Engineering an antibody Fv against an Lsr2 family protein

The target was an Lsr2 family protein from Actinomycetes, or possibly one domain of it. Its site centred on a helical stretch in which charged side chains were interspersed with hydrophobic ones, with a strand and a loop nearby.

Target sequence: MAKQTTVTITDDLDGSNNAKEVSFSLDGRTWVIDLSPKNRAALEKALKPYIVKATEQGTSQGRAKTARSASRRKPRTDHGAVREWARKNGHPVSDRGRISAEVLKAYDAAQ

Starting Fv: VH: QVQLQESGPGLVAPSQSLSITCTVSGFSLTSPGANWVRQPPGKGLEWLGMIRSNNRTYYNSALKSRLSISKDNSKSQVFLKMNSLHTDDTARYYCARRVFINLEYWGQGTTVTVSS VL: DIVLTQSPASLSASVGETVTITCRASGNARGDIAWYQQKQGKSPQLLVYYAGILEDGVPSRFSGSGSGTQYSLKINSLQPDDFGSYYCQHQDHGYYTFGGGTKLEIK

Folding the sequences together gives this model.
Amino acid sequence: MAKQTTVTITDDLDGSNNAKEVSFSLDGRTWVIDLSPKNRAALEKALKPYIVKATEQGTSQGRAKTARSASRRKPRTDHGAVREWARKNGHPVSDRGRISAEVLKAYDAAQ
Amino acid sequence: QVQLQESGPGLVAPSQSLSITCTVSGFSLTSPGANWVRQPPGKGLEWLGMIRSNNRTYYNSALKSRLSISKDNSKSQVFLKMNSLHTDDTARYYCARRVFINLEYWGQGTTVTVSS
Amino acid sequence: DIVLTQSPASLSASVGETVTITCRASGNARGDIAWYQQKQGKSPQLLVYYAGILEDGVPSRFSGSGSGTQYSLKINSLQPDDFGSYYCQHQDHGYYTFGGGTKLEIK
């Protein structure tokens, strides 16, 4: 007989079933909470008067359709971080100018 | 409070392009979602596309090659353009505002007839 | 690419009856189903979202339910003002799909 495992996420406020993770932020701080449809709707309703008047800042939706949206963005390499790492790890690097492809490959591989 | 009003050409010939303007008030276009939905006479609702605050656009895959959605925040306007019109594009065209994920505010719609 | 199939396509009922309209999703909709009412000549209005949450101002005789691929809208004690068309809708990461609609005619 095959086994089937079911994960039930419960609401953090009242313990009800069918909760999903919700993230919200205020003044640069982010909270994460598991909310049932009822409590998620209650939170959204409390926020709606402000959201209607507010300006939405552009954020990337990292969990979105990864095959469609996330794959179009290449990671940007911080050359300052690469130079610091290279010095710490014994790779030849100058304080300015181009970083060699060999050093960039070593940096990427170490991440 | 929140209001959306569509303005379009009314009658357009086949093979030409359609341009519709949605004028919005009571919110910033950088808020969640500005969506286009159409309804042919006697038929159901068809989602056309959306533009987000960062100008990212999403289109109905069946119509994507003919659609363009843009906005001008300084004029509080969202624009729909559709190329290569067919008589099947005859419909009432709505703009709608998303709040979180739901289309909560709708314009009254504007009827576009594609006919010779 | 979730396709929504509503049934029935049309329905006649008398005042005071209870009716149920169904919406079947081609894949797991994860409860992200909304229902809209459209009266003749008017714009759609949101009734229900997240499968079962009523929008403010919607009478309690409306109720939504379902999970996975099966969803329904129930209208208890049908009133004359309830005639019109009803649409289910799914949203997935910015992409929207509507069901084909159900026309409710009051006898």

Every structure and outcome here came from computation, and none was measured in an experiment. Residues are numbered sequentially along each chain, without an antibody numbering scheme, and binder residues are marked VH or VL. Each mutant was made from, and compared with, the best design so far, called the reference.

The first mutant, VL I53->F with VL Y95->H, was predicted to bind less tightly than the starting design. VL I53 had rested against target P37, K38 and A41, whereas VL Y95 had no stable contact. The mutant could not be placed reliably, so crowding by the phenyl ring was only a possible cause.

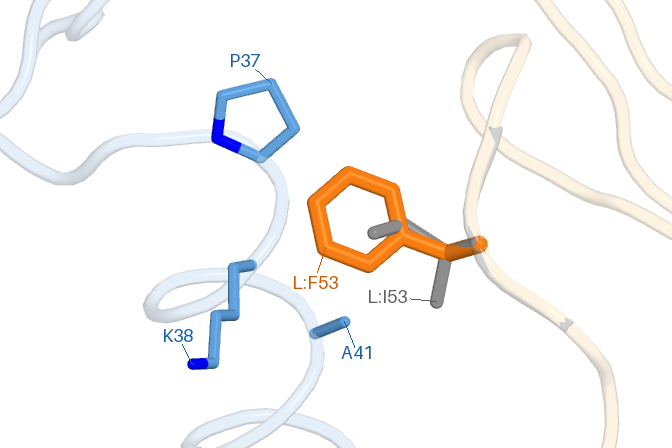
VL I53->F is overlaid on the earlier pose by target P37, K38 and A41, with the old side chain gray, the new one orange and target residues blue. Each close-up shows one of several predicted models, with close polar atoms joined by dashes; a bond that most other predictions lack is treated as absent in the text.

With VH S53->T and VL Y95->S, modelled binding was about as strong as before, and the reference stood. The threonine kept the contact with target E56 and added a hydrogen bond, but the binder shifted and VH T30 lost its backbone hydrogen bond to the same residue. Gain and loss may have cancelled. VL position 95 still had no steady partner.

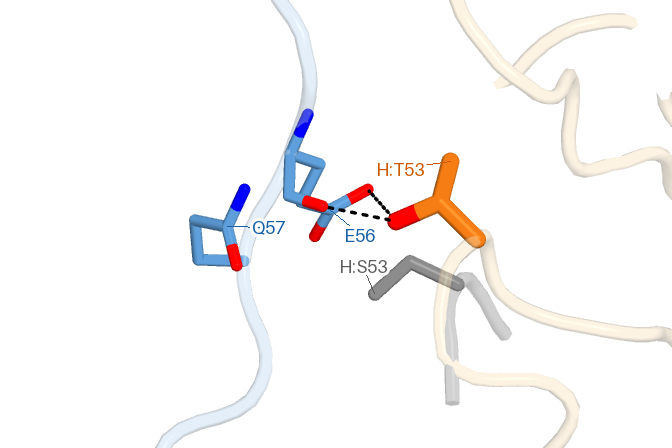
VH S53->T is shown in the new pose with target E56 and Q57.

Combining VH F100->Y with VL R30->K, Y50->F and D56->S was expected to weaken binding. No dependable complex emerged, but the old contacts suggested reasons. VL Y50 lost the hydroxyl available to bond with target E44, and VL D56 the charge that paired with target K45. VH F100 acquired a polar group near hydrophobic target L47 and I51, and VL R30 had made a backbone hydrogen bond with target K20.

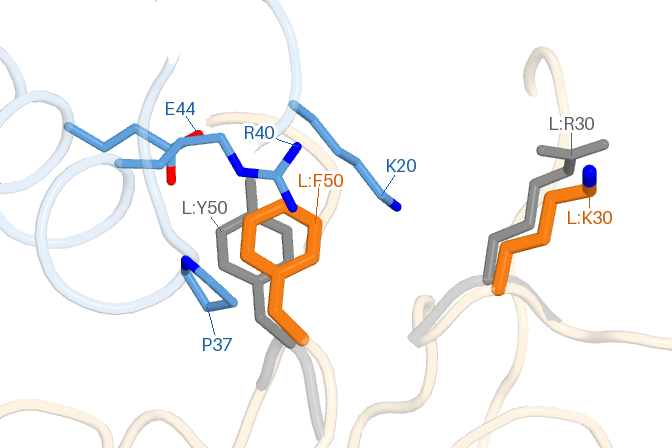
VL Y50->F and R30->K are overlaid on the earlier pose by target K20, P37, R40 and E44.

Relative to the reference, VH G26->A and F27->S with VL R30->F and Y50->F seemed in the model to disfavor complex formation. The binding geometry was uncertain. Serine removed the VH ring that had covered target V52, and the phenylalanines replaced VL residues hydrogen bonded to target K20 and E44, so several losses could have contributed.

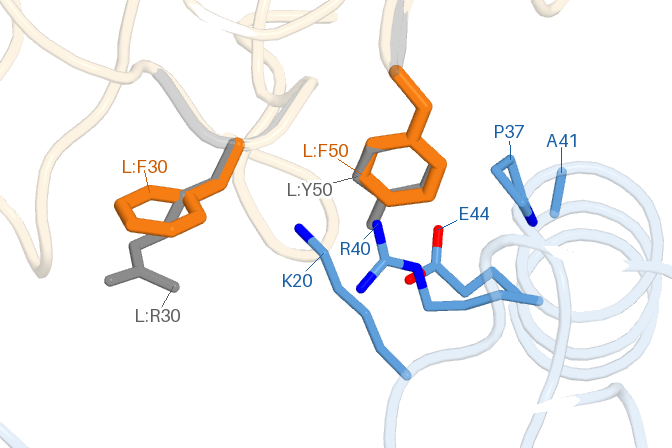
VL Y50->F and R30->F are overlaid on the earlier pose by target K20, P37, R40, A41 and E44.

The mutant carrying VH S31->A and VL I53->V was predicted to bind more tightly and became the reference. The smaller valine retained target P37 and A41, while the alanine only grazed target E56. As the binder moved, VH S28 gained a backbone hydrogen bond with target V52 and VH V99 met target I51, although VL E55 lost its salt bridge to target K48 and VH R97 left target V52. The new seating may have helped, but neither substitution was tested alone.

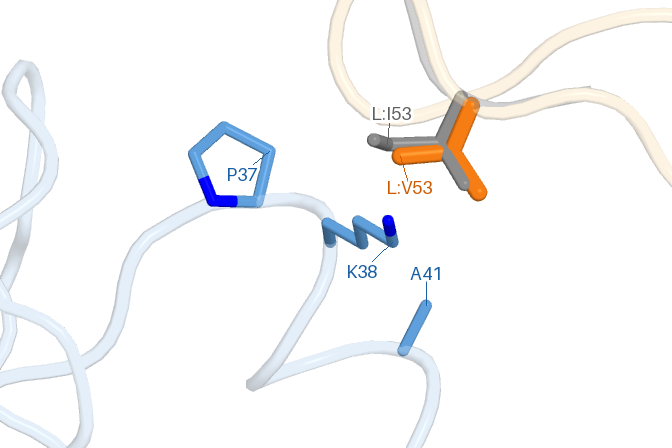
VL I53->V is shown in the new pose with target P37, K38 and A41.

For VH G26->L with VL Y50->W, computed binding was far weaker. VL Y50 had both lain against and hydrogen bonded to target R40 and E44, while VH G26 was peripheral. A bulkier ring without the hydroxyl might fit that spot poorly, though no trustworthy structure showed this.

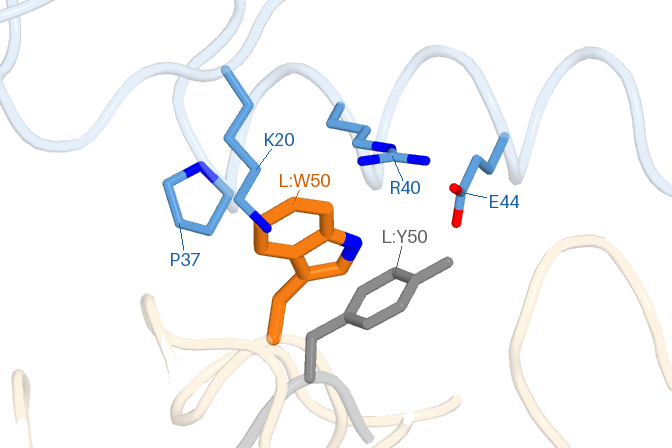
VL Y50->W is shown with target K20, P37, R40 and E44.

Together, VL G31->H, G52->V, D92->T and G94->T were expected to improve binding, and all were carried forward. Where the glycines had made no lasting contact, VL H31 now met target N18 and P37, and VL V52 also met that proline. VL Y50 spread onto target P37 and A41, while VH contacts with target I51 and V52 were lost. Neither threonine engaged the target, making fuller packing around the proline the likelier explanation.

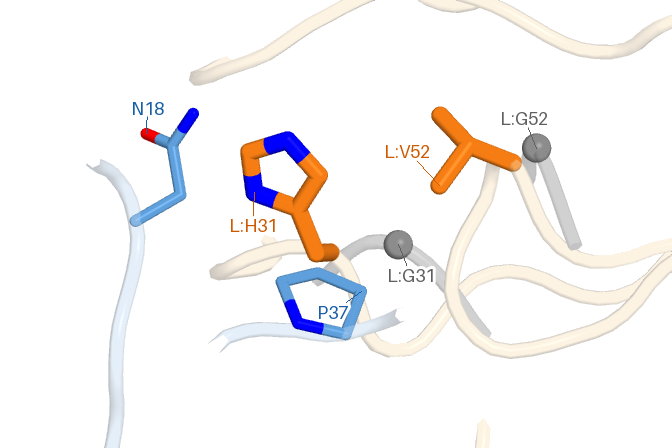
VL G31->H and G52->V are shown with target N18 and P37.

In the model, VH P32->D and N54->D with VL Y49->S and Y50->N appeared to disfavor the complex. VL S49 no longer reached target A41, and VL N50 kept only target P37, giving up the hydrogen bonds to target R40 and E44. VH D32 brought a negative charge near target E56, while VH D54 found no partner. Lost aromatic packing and repulsion probably outweighed new contacts from VH A31 and F100.

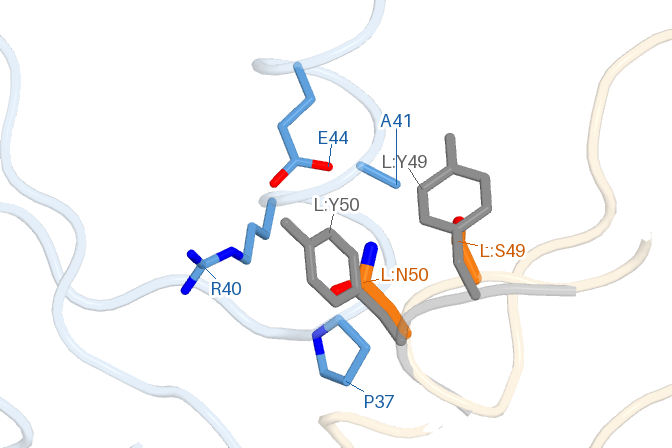
VL Y50->N and Y49->S are shown in the new pose with target P37, R40, A41 and E44.

The mutant with VH V99->P and VL E55->D was predicted to bind about as tightly as the reference and was not retained. Proline lay against target K48 as valine had, and the shorter acid gave up only a marginal contact with that lysine. Added contacts with target K53 and T55 brought no evident benefit.

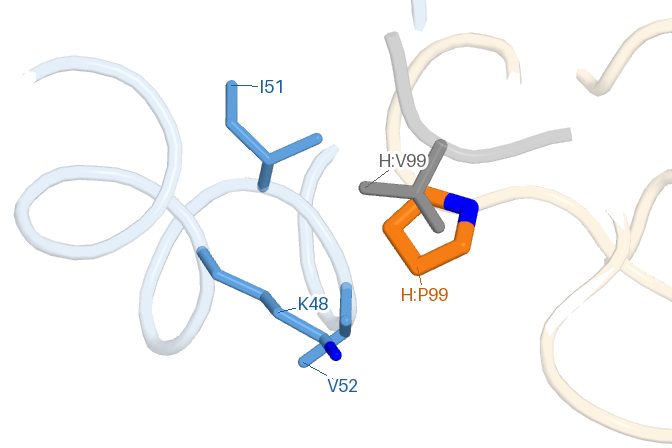
VH V99->P is shown with target K48, I51 and V52.

With VH T30->E and VL V53->D, the Fv was modelled to bind much less strongly. Its position on the target was unresolved. Aspartate would put a charge against nonpolar target P37 and A41, where shedding water is costly, and the glutamate might repel target E56, which the threonine had brushed.

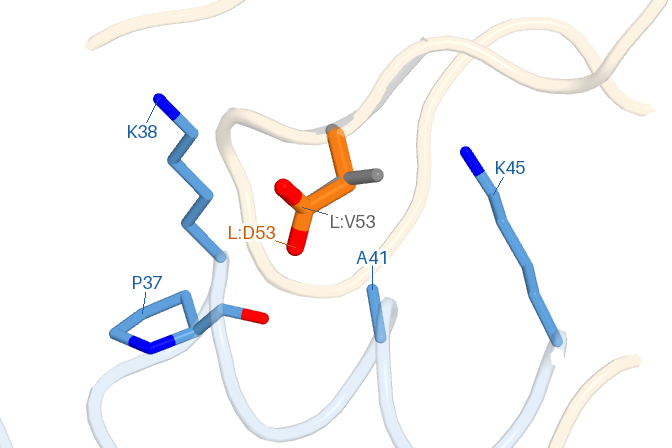
VL V53->D is overlaid on the earlier pose by target P37, K38, A41 and K45.

The set VL R30->D, D32->L, Y49->W and L54->T was expected to weaken binding. The salt bridge to target K20 passed from VL position 32 to 30, VL W49 extended beyond target A41 to E44 and K45, and VL T54 skimmed target K45. VL Y50 lost target P37, but these mixed changes did not clearly explain the result.

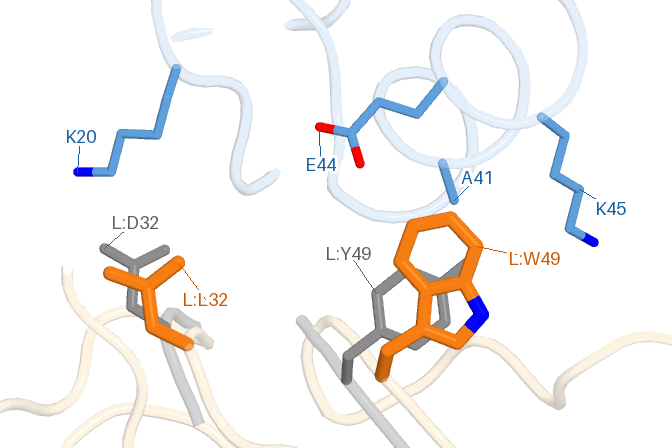
VL Y49->W and D32->L are shown with target K20, A41, E44 and K45.

Against the reference, VH T30->Q and S53->M with VL Y49->R and V53->L seemed to disfavor the predicted complex heavily. No credible arrangement was found. Methionine could not reproduce the serine's hydrogen bond to target E56, and arginine and leucine may have fitted poorly around target A41, where both old VL residues had sat.

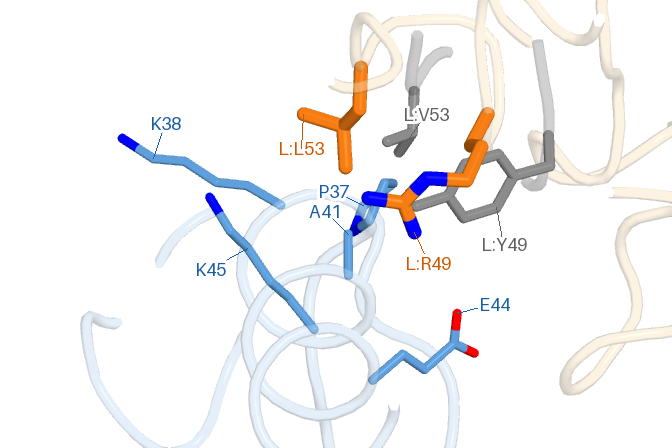
VL V53->L and Y49->R are shown with target P37, K38, A41, E44 and K45.

The mutant bearing VH P32->L and VL D32->E was predicted to bind more tightly and replaced the reference. Glutamate, one methylene longer than aspartate, kept the salt bridge to target K20 and also reached target R40. Leucine settled against target V52, whereas proline had only grazed target E56. Either gain might have offset the loss of the VL R30 hydrogen bond and the approach of VH R97 to like-charged target K48.

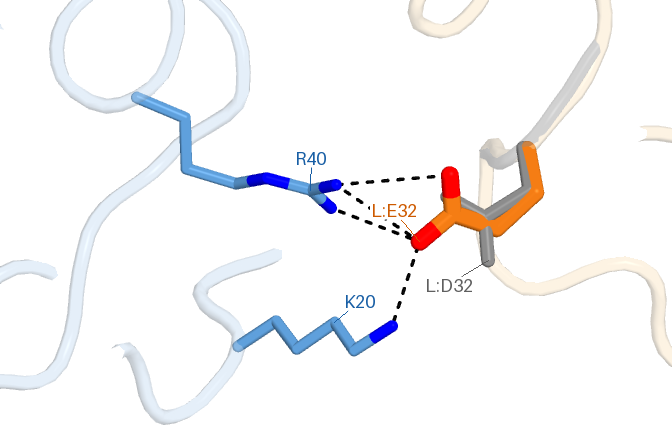
VL D32->E is shown in the new pose with target K20 and R40.

For VH N54->R with VL H93->Y, computed binding was weaker. Both original residues had been at the fringe of the interface. The arginine hydrogen bonded to target Q57, and the tyrosine made no stable contact. VH L32 moved from target V52 to E56, and the backbone bond to target E56 passed from VH T30 to A31. These exchanges left the cause unclear.

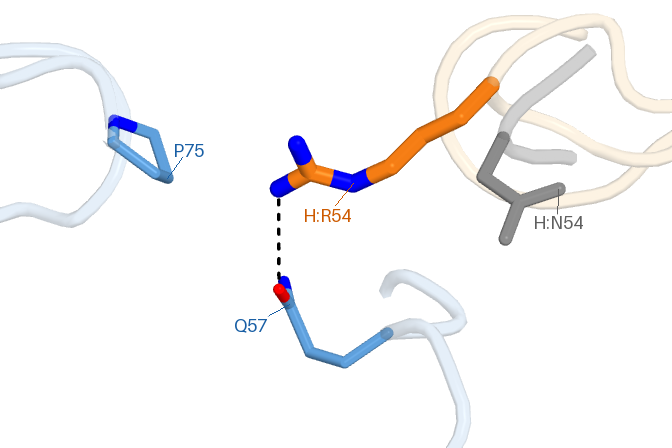
VH N54->R is shown in the new pose with target Q57 and P75.

Pairing VH F100->D with VL D56->Y was expected to weaken binding greatly. The first replaced a ring lying against target E44 and K48 with an acid that could repel the glutamate. The second removed the salt-bridge partner of target K45. Without a reliable model of the complex, both remained plausible causes.

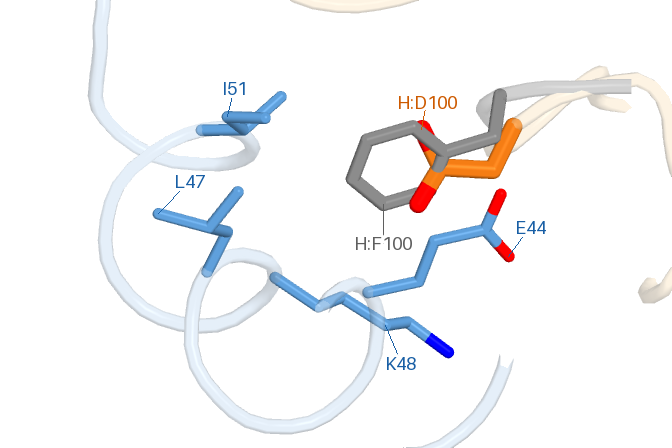
VH F100->D is overlaid on the earlier pose by target E44, L47, K48 and I51.

In the prediction, VH L32->F with VL R30->K, E32->S and D56->G appeared to disfavor complex formation strongly. The mutant had no well-defined placement, but it lacked the acids that had paired with target K20, R40 and K45, which probably mattered. The lysine also preserved a positive charge near target K20, and phenylalanine added bulk beside target V52.

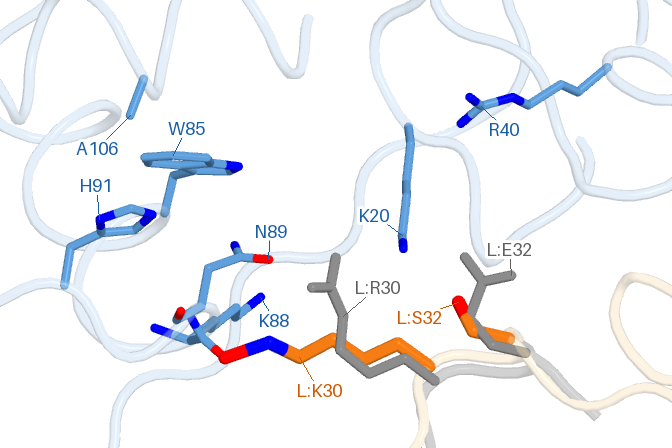
VL R30->K and E32->S are shown with target K20, R40, W85, K88, N89, H91 and A106.

The mutant with VH R52->K, N54->R, R56->G and V99->F was predicted to bind more tightly and became the reference. VH F99 spanned target E44, K48 and I51, where valine had reached only the lysine. VH R54 lay along target E56, Q57 and G58, while VH K52 and G56 had no steady contacts. In the shifted complex, VH K64 met target K88 and VH L32 left target V52. Since VH N54->R had also appeared in a weaker mutant, the new ring was an attractive explanation, though it was never isolated.

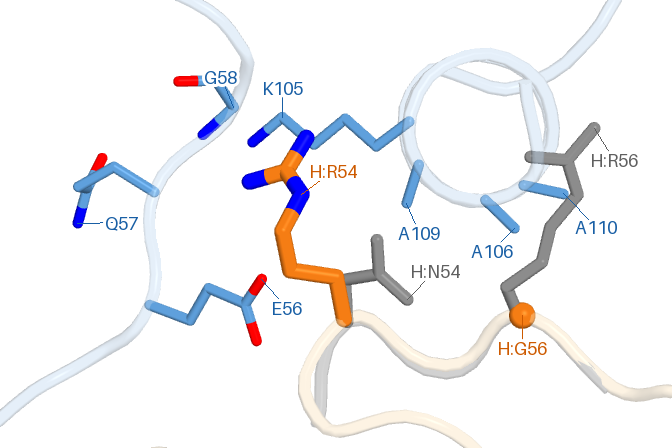
VH N54->R and R56->G are shown in the new pose with target residues including E56, Q57 and G58.

With VH F27->I and VL V53->A, modelled binding was less strong than that of the reference. Isoleucine made closer contact with target V52, but alanine scarcely reached target A41, where valine had covered target P37, K38 and A41. Neighbouring VL V52 also came away from this patch. New contacts with target W85, K88 and Q111 apparently did not compensate.

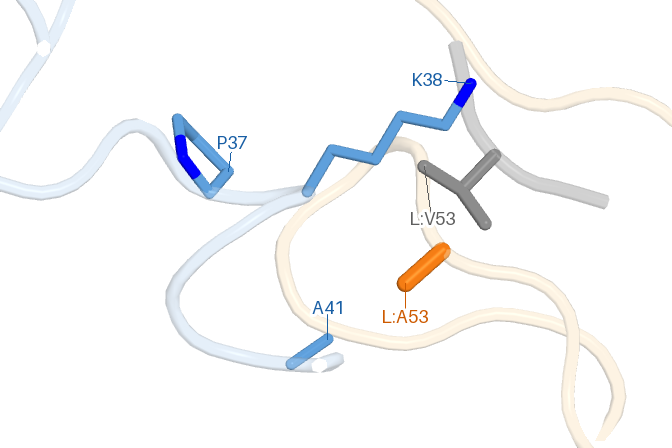
VL V53->A is shown with target P37, K38 and A41.

The best design overall therefore carried VH S31->A, P32->L, R52->K, N54->R, R56->G and V99->F, with VL G31->H, D32->E, G52->V, I53->V, D92->T and G94->T. It was predicted to bind far better than the starting Fv, with moderate confidence in its interface.

Final Fv: VH: QVQLQESGPGLVAPSQSLSITCTVSGFSLTALGANWVRQPPGKGLEWLGMIKSRNGTYYNSALKSRLSISKDNSKSQVFLKMNSLHTDDTARYYCARRFFINLEYWGQGTTVTVSS VL: DIVLTQSPASLSASVGETVTITCRASGNARHEIAWYQQKQGKSPQLLVYYAVVLEDGVPSRFSGSGSGTQYSLKINSLQPDDFGSYYCQHQTHTYYTFGGGTKLEIK

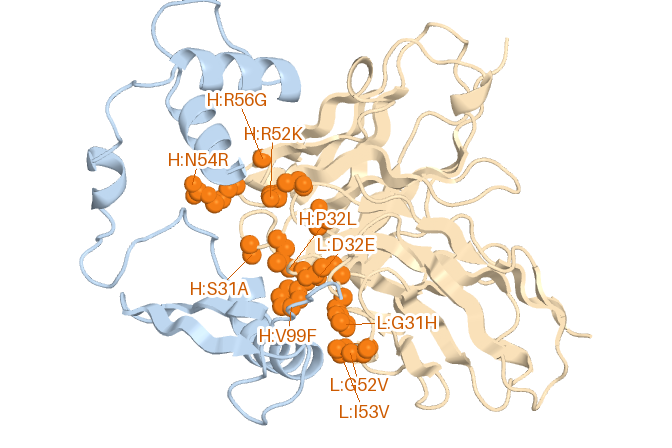
The final complex is shown with the target pale blue, the binder pale orange and side chains that differ from the start as orange spheres.

Taken together, the predictions favored close packing around target P37 and A41 by VL H31, Y49, V52 and V53, with a tyrosine at VL 50 to pack and hydrogen bond to target E44. They favored acids facing the basic residues, namely VL E32 at target K20 and R40 and VL D56 at target K45; VH E104, never varied, paired with target K48. Aromatic rings at VH 99 and 100 covered target E44 and I51, while polar VH T30, S53 and R54 held the loop around target E56.

The predictions disfavored mutants that replaced VL Y50, removed the VL salt bridges to target K20, R40 or K45, put acids near target E44 or E56, or gave VL 53 a charged, aromatic or very small side chain, or even leucine. Because the substitutions came in groups, each of these preferences remained an inference.